Engineer: The target is RNA 2',3'-cyclic phosphodiesterase from Chloroflexota: MTADRPPNEGASKQLRLFVAIELPEATMRALIETTAALRRVAPDDAVRWVRPEGIHLTLQFLGATDEDRVPLIHTALRLAVRDIAPFDVAPAGVGSFGGRANLRVVWVGLGDDGGALAELADRVQTATEPLGYAREQRTFNAHLTLGRVREGASRDDRARLHDALARFDAPPIPSFHVERVSLMRSTLGRGGAVYEQLGAHPLAGVEA

The starting nanobody, numbered sequentially, is: EVQLVESGGGLVQAGGSLRLSCVASGITLKGLFLAWYRQPPGNERDWVATIHDDYTLYADSVKGRFTVSRDNAKNTLYLQMNSLEPEDTATYYCWDLHHRIWGQGTLVTVSS

In silico complex, binder last:
Amino acid sequence: MTADRPPNEGASKQLRLFVAIELPEATMRALIETTAALRRVAPDDAVRWVRPEGIHLTLQFLGATDEDRVPLIHTALRLAVRDIAPFDVAPAGVGSFGGRANLRVVWVGLGDDGGALAELADRVQTATEPLGYAREQRTFNAHLTLGRVREGASRDDRARLHDALARFDAPPIPSFHVERVSLMRSTLGRGGAVYEQLGAHPLAGVEA
Amino acid sequence: EVQLVESGGGLVQAGGSLRLSCVASGITLKGLFLAWYRQPPGNERDWVATIHDDYTLYADSVKGRFTVSRDNAKNTLYLQMNSLEPEDTATYYCWDLHHRIWGQGTLVTVSS
Repeated sequence: MTADRPPNEGASKQLRLFVAIELPEATMRALIETTAALRRVAPDDAVRWVRPEGIHLTLQFLGATDEDRVPLIHTALRLAVRDIAPFDVAPAGVGSFGGRANLRVVWVGLGDDGGALAELADRVQTATEPLGYAREQRTFNAHLTLGRVREGASRDDRARLHDALARFDAPPIPSFHVERVSLMRSTLGRGGAVYEQLGAHPLAGVEA
Repeated sequence: EVQLVESGGGLVQAGGSLRLSCVASGITLKGLFLAWYRQPPGNERDWVATIHDDYTLYADSVKGRFTVSRDNAKNTLYLQMNSLEPEDTATYYCWDLHHRIWGQGTLVTVSS
């Protein structure tokens, strides 16, 4: 919903924003290998695969946001995360969203044994709620999206992909260290979504 | 010890007004990111209004009827509530994002 700002008589720039954890280089390289292995077993043209540099861990989708609200979002995020100690996250294998007939997303799951990811996601949502962003009612499901099944994929392609994923033996993906949270902008470019970091916010004890 | 104490709630007829106060002790409110929330009976907590520096933000349900303000000399956050409606009935809480603390709340009951 709109903030307590008078209607803009001229066009106000709207940004498509989300809050995410960006991945280190070693993890990105492992995800390149995992995606290549998945492409060899997936039905041809059934999946739109995310470019490795576009893979991230989303904590909260903010959506269309007036550009002049960005400084408030940065302040809220800084305050949300500054007291959370950095922590490691371990990948937990390849999975999917959707059933055998309507499979929609292919991902790498993330372990959250101490609940640190869930706490971080909750802190971010609590901090952005007073900026007008509704809290997510669903349980936080930490994952790295690798690809999305195309809308035109047949039920047979979805079933084949589902079965291939059930047999898939993922290459090792190293654990990664979470030490900051980023505000990200999404735009549509040639060949899909393009992501730009608008700023990053360190967790407790982490320097810029 | 940091505390936020809300006051000013009570019973009011529809169409009436109330001014809520949130007095802080142990911290200085100037420059803080502060909000009002409300919890209607039997329901989840809802965001109402936010103040940070020169910016104020309001939930659509209260926009134009409620005004958030801060008096730095009195270390007090205010919520002026006008044109009250029965659906505004709730316990109202102030929230300080910097220290992540809530007040104990003040009950507002709006009768038809």

Analyst: All structures and outcomes here are computed predictions, untested by experiment.

Engineer: The first trial makes His52Tyr and Tyr55Lys in the binder's CDR2, where both old residues rest against target Leu72. What happens?

Analyst: It ranks far better and becomes the template. Both new residues still touch Leu72, and Tyr52 also reaches target Thr75. Binder Trp95 gains contact with target Thr126, while binder His98 loses a backbone hydrogen bond to target Arg82. The larger ring at 52 may cover the helix better, though either swap could be responsible.

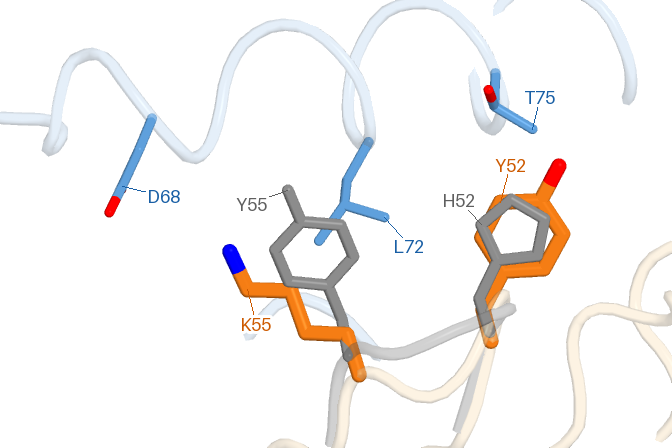
His52Tyr and Tyr55Lys, with old side chains gray, new ones orange, and target Asp68, Leu72 and Thr75 blue. Each close-up shows one of several predicted models, with close polar atoms joined by dashes; the text follows the consensus of the predictions, so the two can differ.

Engineer: What about Trp95Gln and Arg100Asp in CDR3? Trp95 touches target Thr126 and Pro130, while Arg100 forms a salt bridge with target Asp83 and lies against Arg123.

Analyst: Predicted affinity falls sharply. The binder docks differently, with Gln95 making no lasting contact and Asp100 meeting target Leu79. Losing both an aromatic surface and a charge pair probably undermines the earlier arrangement.

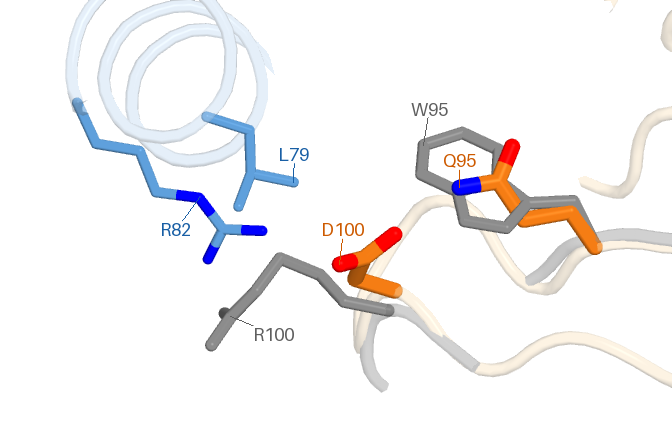
Arg100Asp and Trp95Gln near target Leu79 and Arg82, with the old binder laid onto the new pose.

Engineer: And Leu57Gln with Arg100Glu? Leu57 sits against target Leu131, and Arg100 pairs with target Asp83.

Analyst: This ranks far worse. The binder shifts: Gln57 meets target Gly132, and Glu100 forms salt bridges with target Arg78 and Arg82. Despite some added packing, framework residues Tyr37 and Trp47 lose their hydrogen bonds to target Glu129 and the Pro130 backbone. The new charge pairs apparently cannot repay those losses.

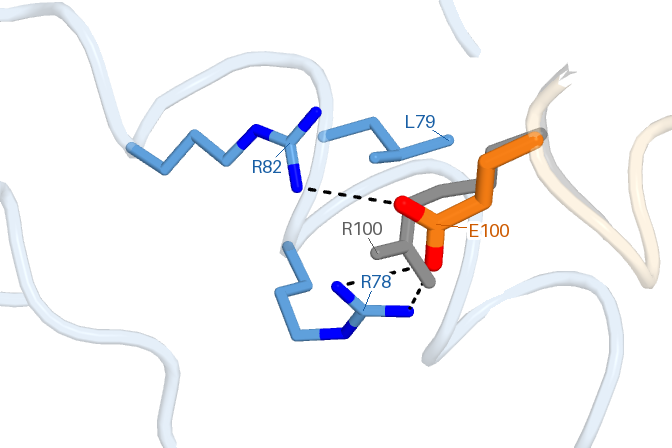
Arg100Glu near target Arg78, Leu79 and Arg82, with the old binder laid onto the new pose.

Engineer: Next come Ala35Ser and Trp95Leu. Ala35 only grazes target Pro130, whereas Trp95 covers it and Thr126.

Analyst: The pair is predicted to be strongly deleterious, and no reliable binding arrangement emerges. Leucine may be too small to replace the indole, and serine adds polarity beside a nonpolar ring.

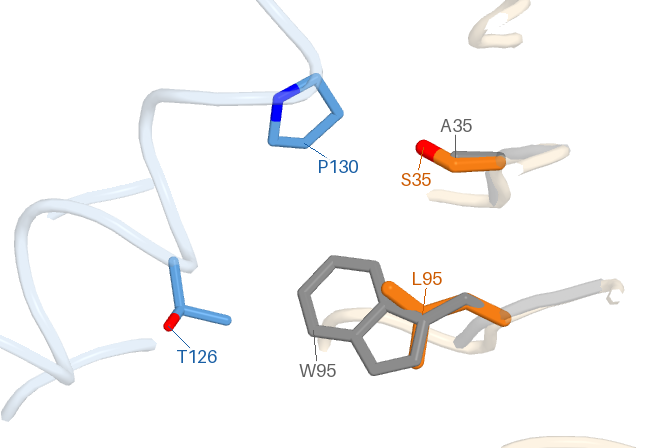
Trp95Leu and Ala35Ser, overlaid on the earlier pose beside target Thr126 and Pro130.

Engineer: How do Tyr52Asp and Leu57Phe fare? Tyr52 lies over target Leu72 and Thr75, and Leu57 meets target Leu131.

Analyst: Computed binding goes down steeply, leaving the binder's position uncertain. Aspartate would put a charge against a greasy surface, and the rigid phenyl ring may not fit where leucine does.

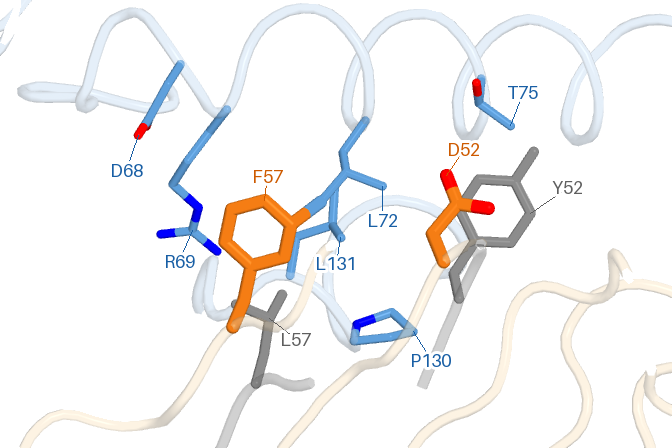
Leu57Phe and Tyr52Asp with target Leu72, Thr75, Leu131 and their neighbours.

Engineer: What of Phe33Leu with Leu97Tyr? Phe33 in CDR1 contacts target Pro130 and Leu131, while Leu97 nestles among target Ala76, Leu79 and Ala127.

Analyst: They rank far worse, with no dependable pose. Leu97 fills a nonpolar spot between two helices, where tyrosine may be too long and polar, but this trial cannot separate the swaps.

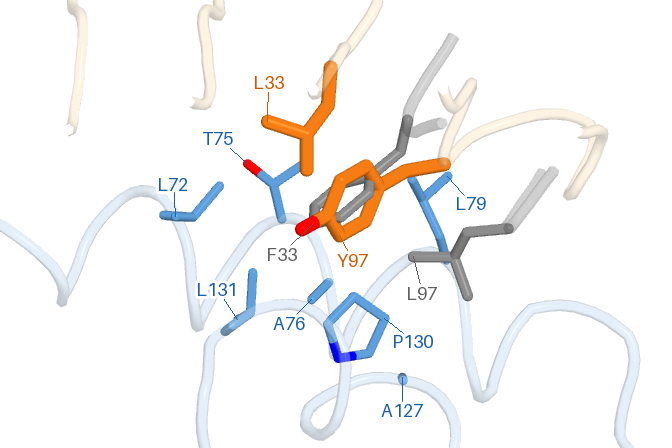
Leu97Tyr and Phe33Leu with target residues including Ala76, Leu79, Ala127 and Pro130.

Engineer: Take Lys55Gly and Arg100His. Lys55 leans on target Leu72, and Arg100 holds the bridge to target Asp83.

Analyst: Predicted affinity falls a long way, and the docking is unresolved. Histidine, shorter and mostly neutral, probably cannot sustain the bridge, while glycine removes a side chain and may loosen CDR2.

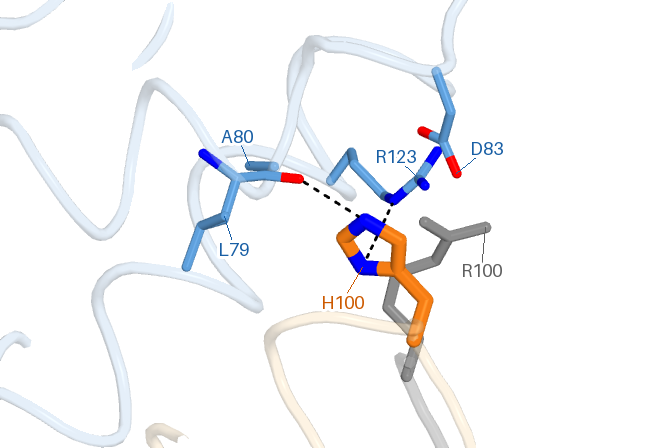
Arg100His with target Leu79, Ala80, Asp83 and Arg123.

Engineer: And Tyr52Leu with His98Arg? The tyrosine spans target Leu72 and Thr75, and the histidine touches target Leu79.

Analyst: That ranks far worse than the template. Both new residues retain those contacts, but Arg98 brings its positive charge close to target Arg78 and Arg82. Repulsion is a plausible cause, and losing the ring at 52 may add to it.

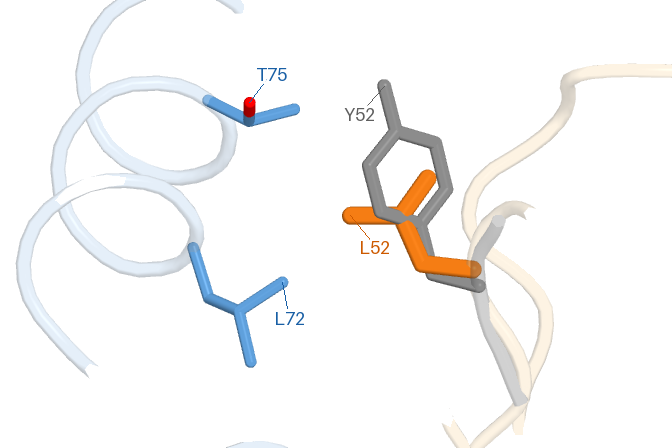
Tyr52Leu with target Leu72 and Thr75.

Engineer: Another trial combines Thr50Ile and Tyr52Arg. Thr50 touches target Pro130 and hydrogen-bonds to its backbone, while Tyr52 covers target Leu72 and Thr75.

Analyst: It is predicted to be highly deleterious, and the binder cannot be placed with confidence. Isoleucine has no hydroxyl for that bond, and charged arginine is probably a poor partner for Leu72.

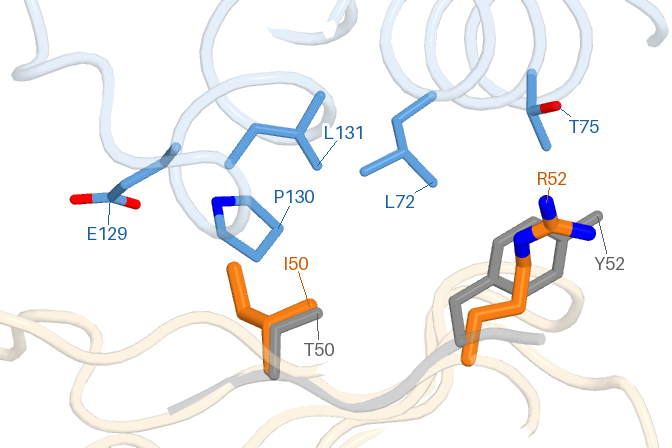
Tyr52Arg and Thr50Ile, overlaid on the earlier pose near target Leu72, Thr75 and Pro130.

Engineer: What do Ala35Tyr and Leu97Ser do? Ala35 brushes target Pro130, and Leu97 sits among target Ala76, Leu79 and Ala127.

Analyst: Computed binding goes far down, with no trustworthy contacts to inspect. Tyrosine may crowd the proline, while small, polar serine would leave the hydrophobic spot unfilled.

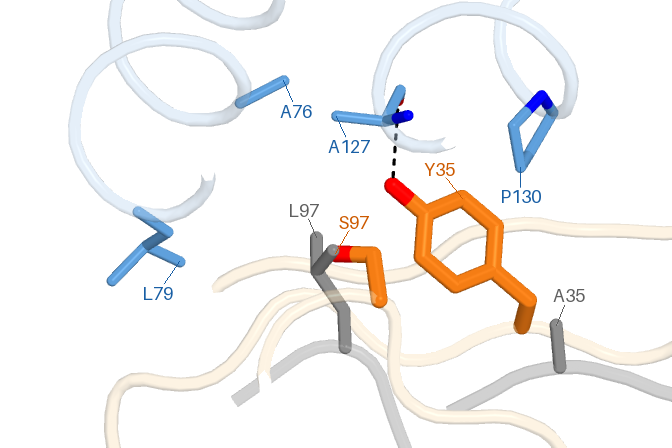
Leu97Ser and Ala35Tyr with target Ala76, Leu79, Ala127 and Pro130.

Engineer: Consider Tyr52Ser and Leu57Arg, replacing the ring on target Leu72 and Thr75 and the leucine on target Leu131.

Analyst: The design ranks far worse and finds no convincing pose. Serine offers little packing surface, and arginine at 57 might be repelled by nearby target Arg69.

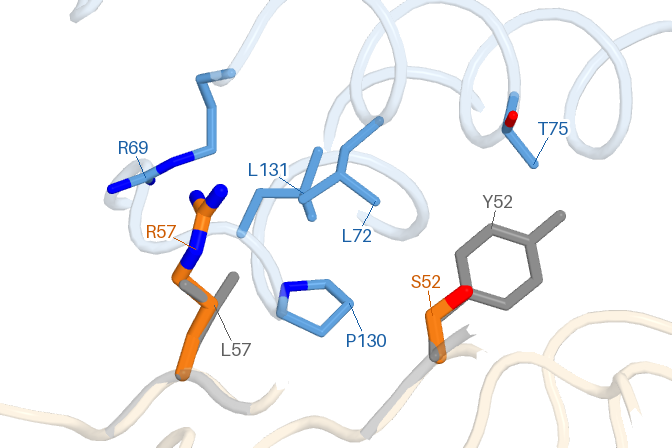
Tyr52Ser and Leu57Arg, overlaid on the earlier pose near target Arg69, Leu72, Thr75 and Leu131.

Engineer: What if Thr50Ile comes with His98Ile? Thr50 bonds to the backbone of target Pro130, and His98 rests on target Leu79.

Analyst: Predicted affinity falls heavily, and the geometry is uncertain. Both trials with Ile50 remove the same hydrogen bond, which suggests that it matters, although neither isolates that swap.

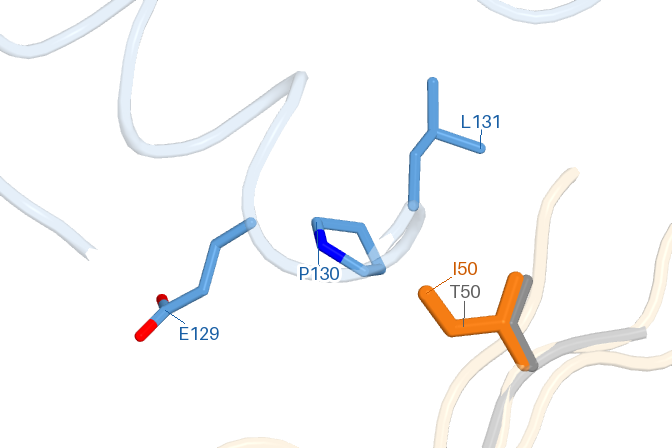
Thr50Ile, overlaid on the earlier pose beside target Glu129, Pro130 and Leu131.

Engineer: How about Trp95Glu and His98Thr? The tryptophan meets target Thr126 and Pro130, and the histidine meets target Leu79.

Analyst: They are predicted to be severely deleterious, without a settled binding mode. Glutamine, leucine and glutamate at 95 all accompany large losses, so the broad indole may be needed, though a second swap is present each time.

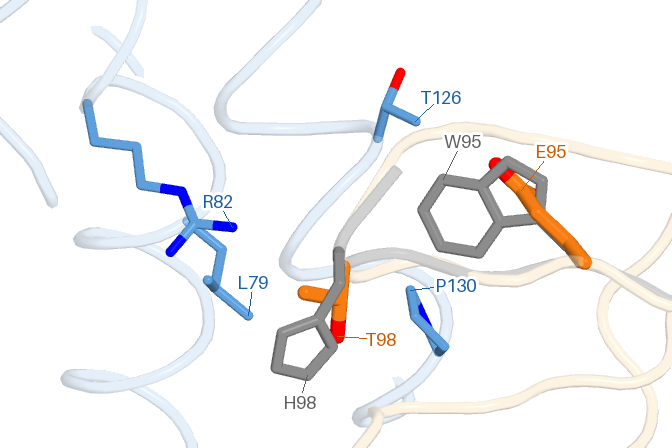
His98Thr and Trp95Glu, overlaid on the earlier pose near target Leu79, Arg82, Thr126 and Pro130.

Engineer: And Lys30Glu with Phe33Leu in CDR1? Lys30 has no persistent target contact, while Phe33 touches target Pro130 and Leu131.

Analyst: Computed binding goes up, and this becomes the template. Glu30 also makes no lasting contact, and Leu33 keeps only Pro130. Binder His98 regains its backbone hydrogen bond to target Arg82, while binder Thr50 and Lys55 stop packing against target Pro130 and Leu72, respectively. These contacts do not clearly explain the gain. Since Leu33 is tolerated here, Leu97Tyr looks the likelier culprit in their earlier pairing.

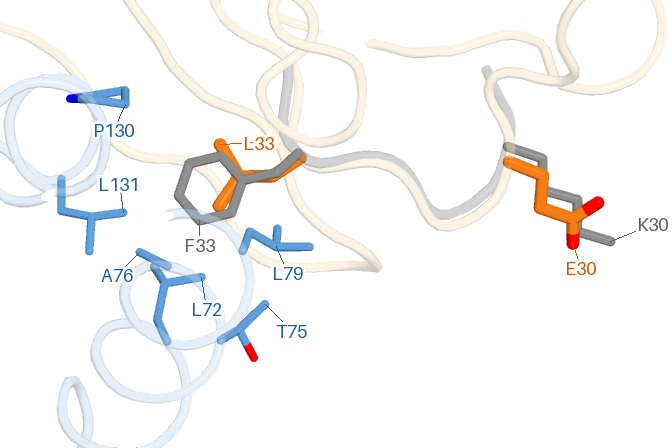
Phe33Leu and Lys30Glu with target residues including Leu72, Pro130 and Leu131.

Engineer: From that template, what follows Leu57Tyr and Arg100Tyr? Leu57 now touches target Arg69 and Leu131, and Arg100 still pairs with target Asp83 beside Arg123.

Analyst: The result ranks far worse. Tyr57 contacts target Leu72 instead, while Tyr100 hydrogen-bonds to target Arg123 and lies against it and Thr126. Removing the like-charge pairing seems not to offset losing the salt bridge and the leucine's contacts.

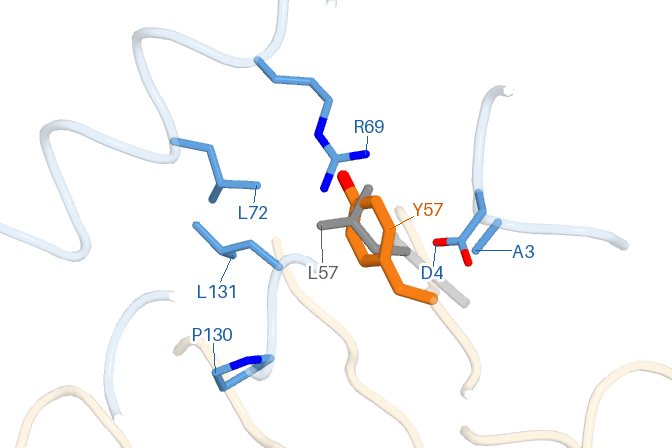
Leu57Tyr with target residues including Arg69, Leu72 and Leu131.

Engineer: What about Leu33Val and Leu57Met? Leu33 rests on target Pro130, and Leu57 on target Arg69 and Leu131.

Analyst: Predicted affinity falls greatly. Met57 keeps both partners, but Val33 leaves Pro130 and merely skims target Leu72 and Thr75. Binder Tyr37 also loses its hydrogen bond to target Glu129. Valine may be too short to reach the proline, though methionine could share the blame.

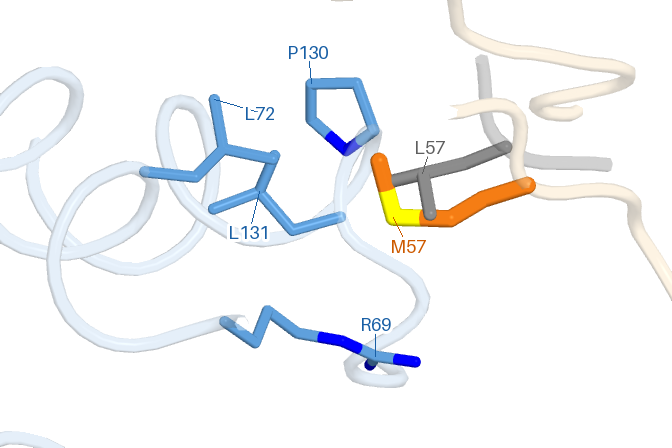
Leu57Met with target Arg69, Leu72, Pro130 and Leu131.

Engineer: Which design is best overall?

Analyst: The template carrying Lys30Glu, Phe33Leu, His52Tyr and Tyr55Lys, which ranks far better than the start and has a confidently predicted interface: EVQLVESGGGLVQAGGSLRLSCVASGITLEGLLLAWYRQPPGNERDWVATIYDDKTLYADSVKGRFTVSRDNAKNTLYLQMNSLEPEDTATYYCWDLHHRIWGQGTLVTVSS

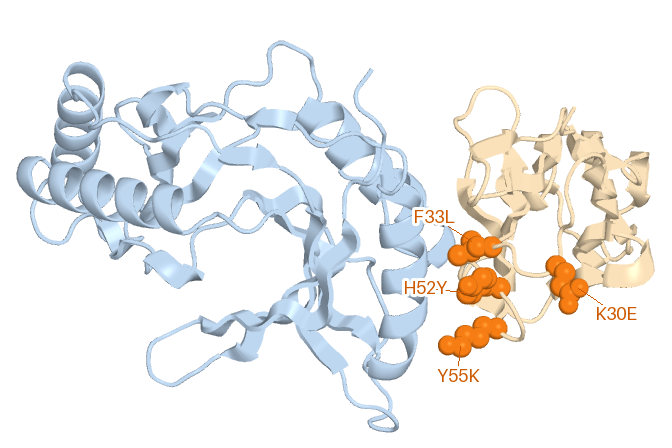
The final complex, with the target pale blue, the binder pale orange and side chains that differ from the start as orange spheres.

Engineer: So what does this target want from a binder?

Analyst: The predictions favor closely fitted nonpolar side chains on its helices: leucine at 97 among target Ala76, Leu79 and Ala127, and leucine at 57 against target Arg69 and Leu131. They also favor tyrosine at 52 over target Leu72 and Thr75, tryptophan at 95 on target Thr126, and a residue at 33, such as leucine, long enough to reach target Pro130.

Polar contacts appear to hold that packing in place. Binder Trp47 and Thr50 hydrogen-bond to the Pro130 backbone, Tyr37 to target Glu129, and His98 makes a backbone bond with target Arg82, while Arg100 pairs with target Asp83.

Because the swaps come in pairs, each preference is an inference. Still, the predictions argue against small or charged residues on the hydrophobic patches, bulkier rings at 35, 57 or 97, a positive charge at 98, and giving up the hydroxyl at 50 or the arginine at 100.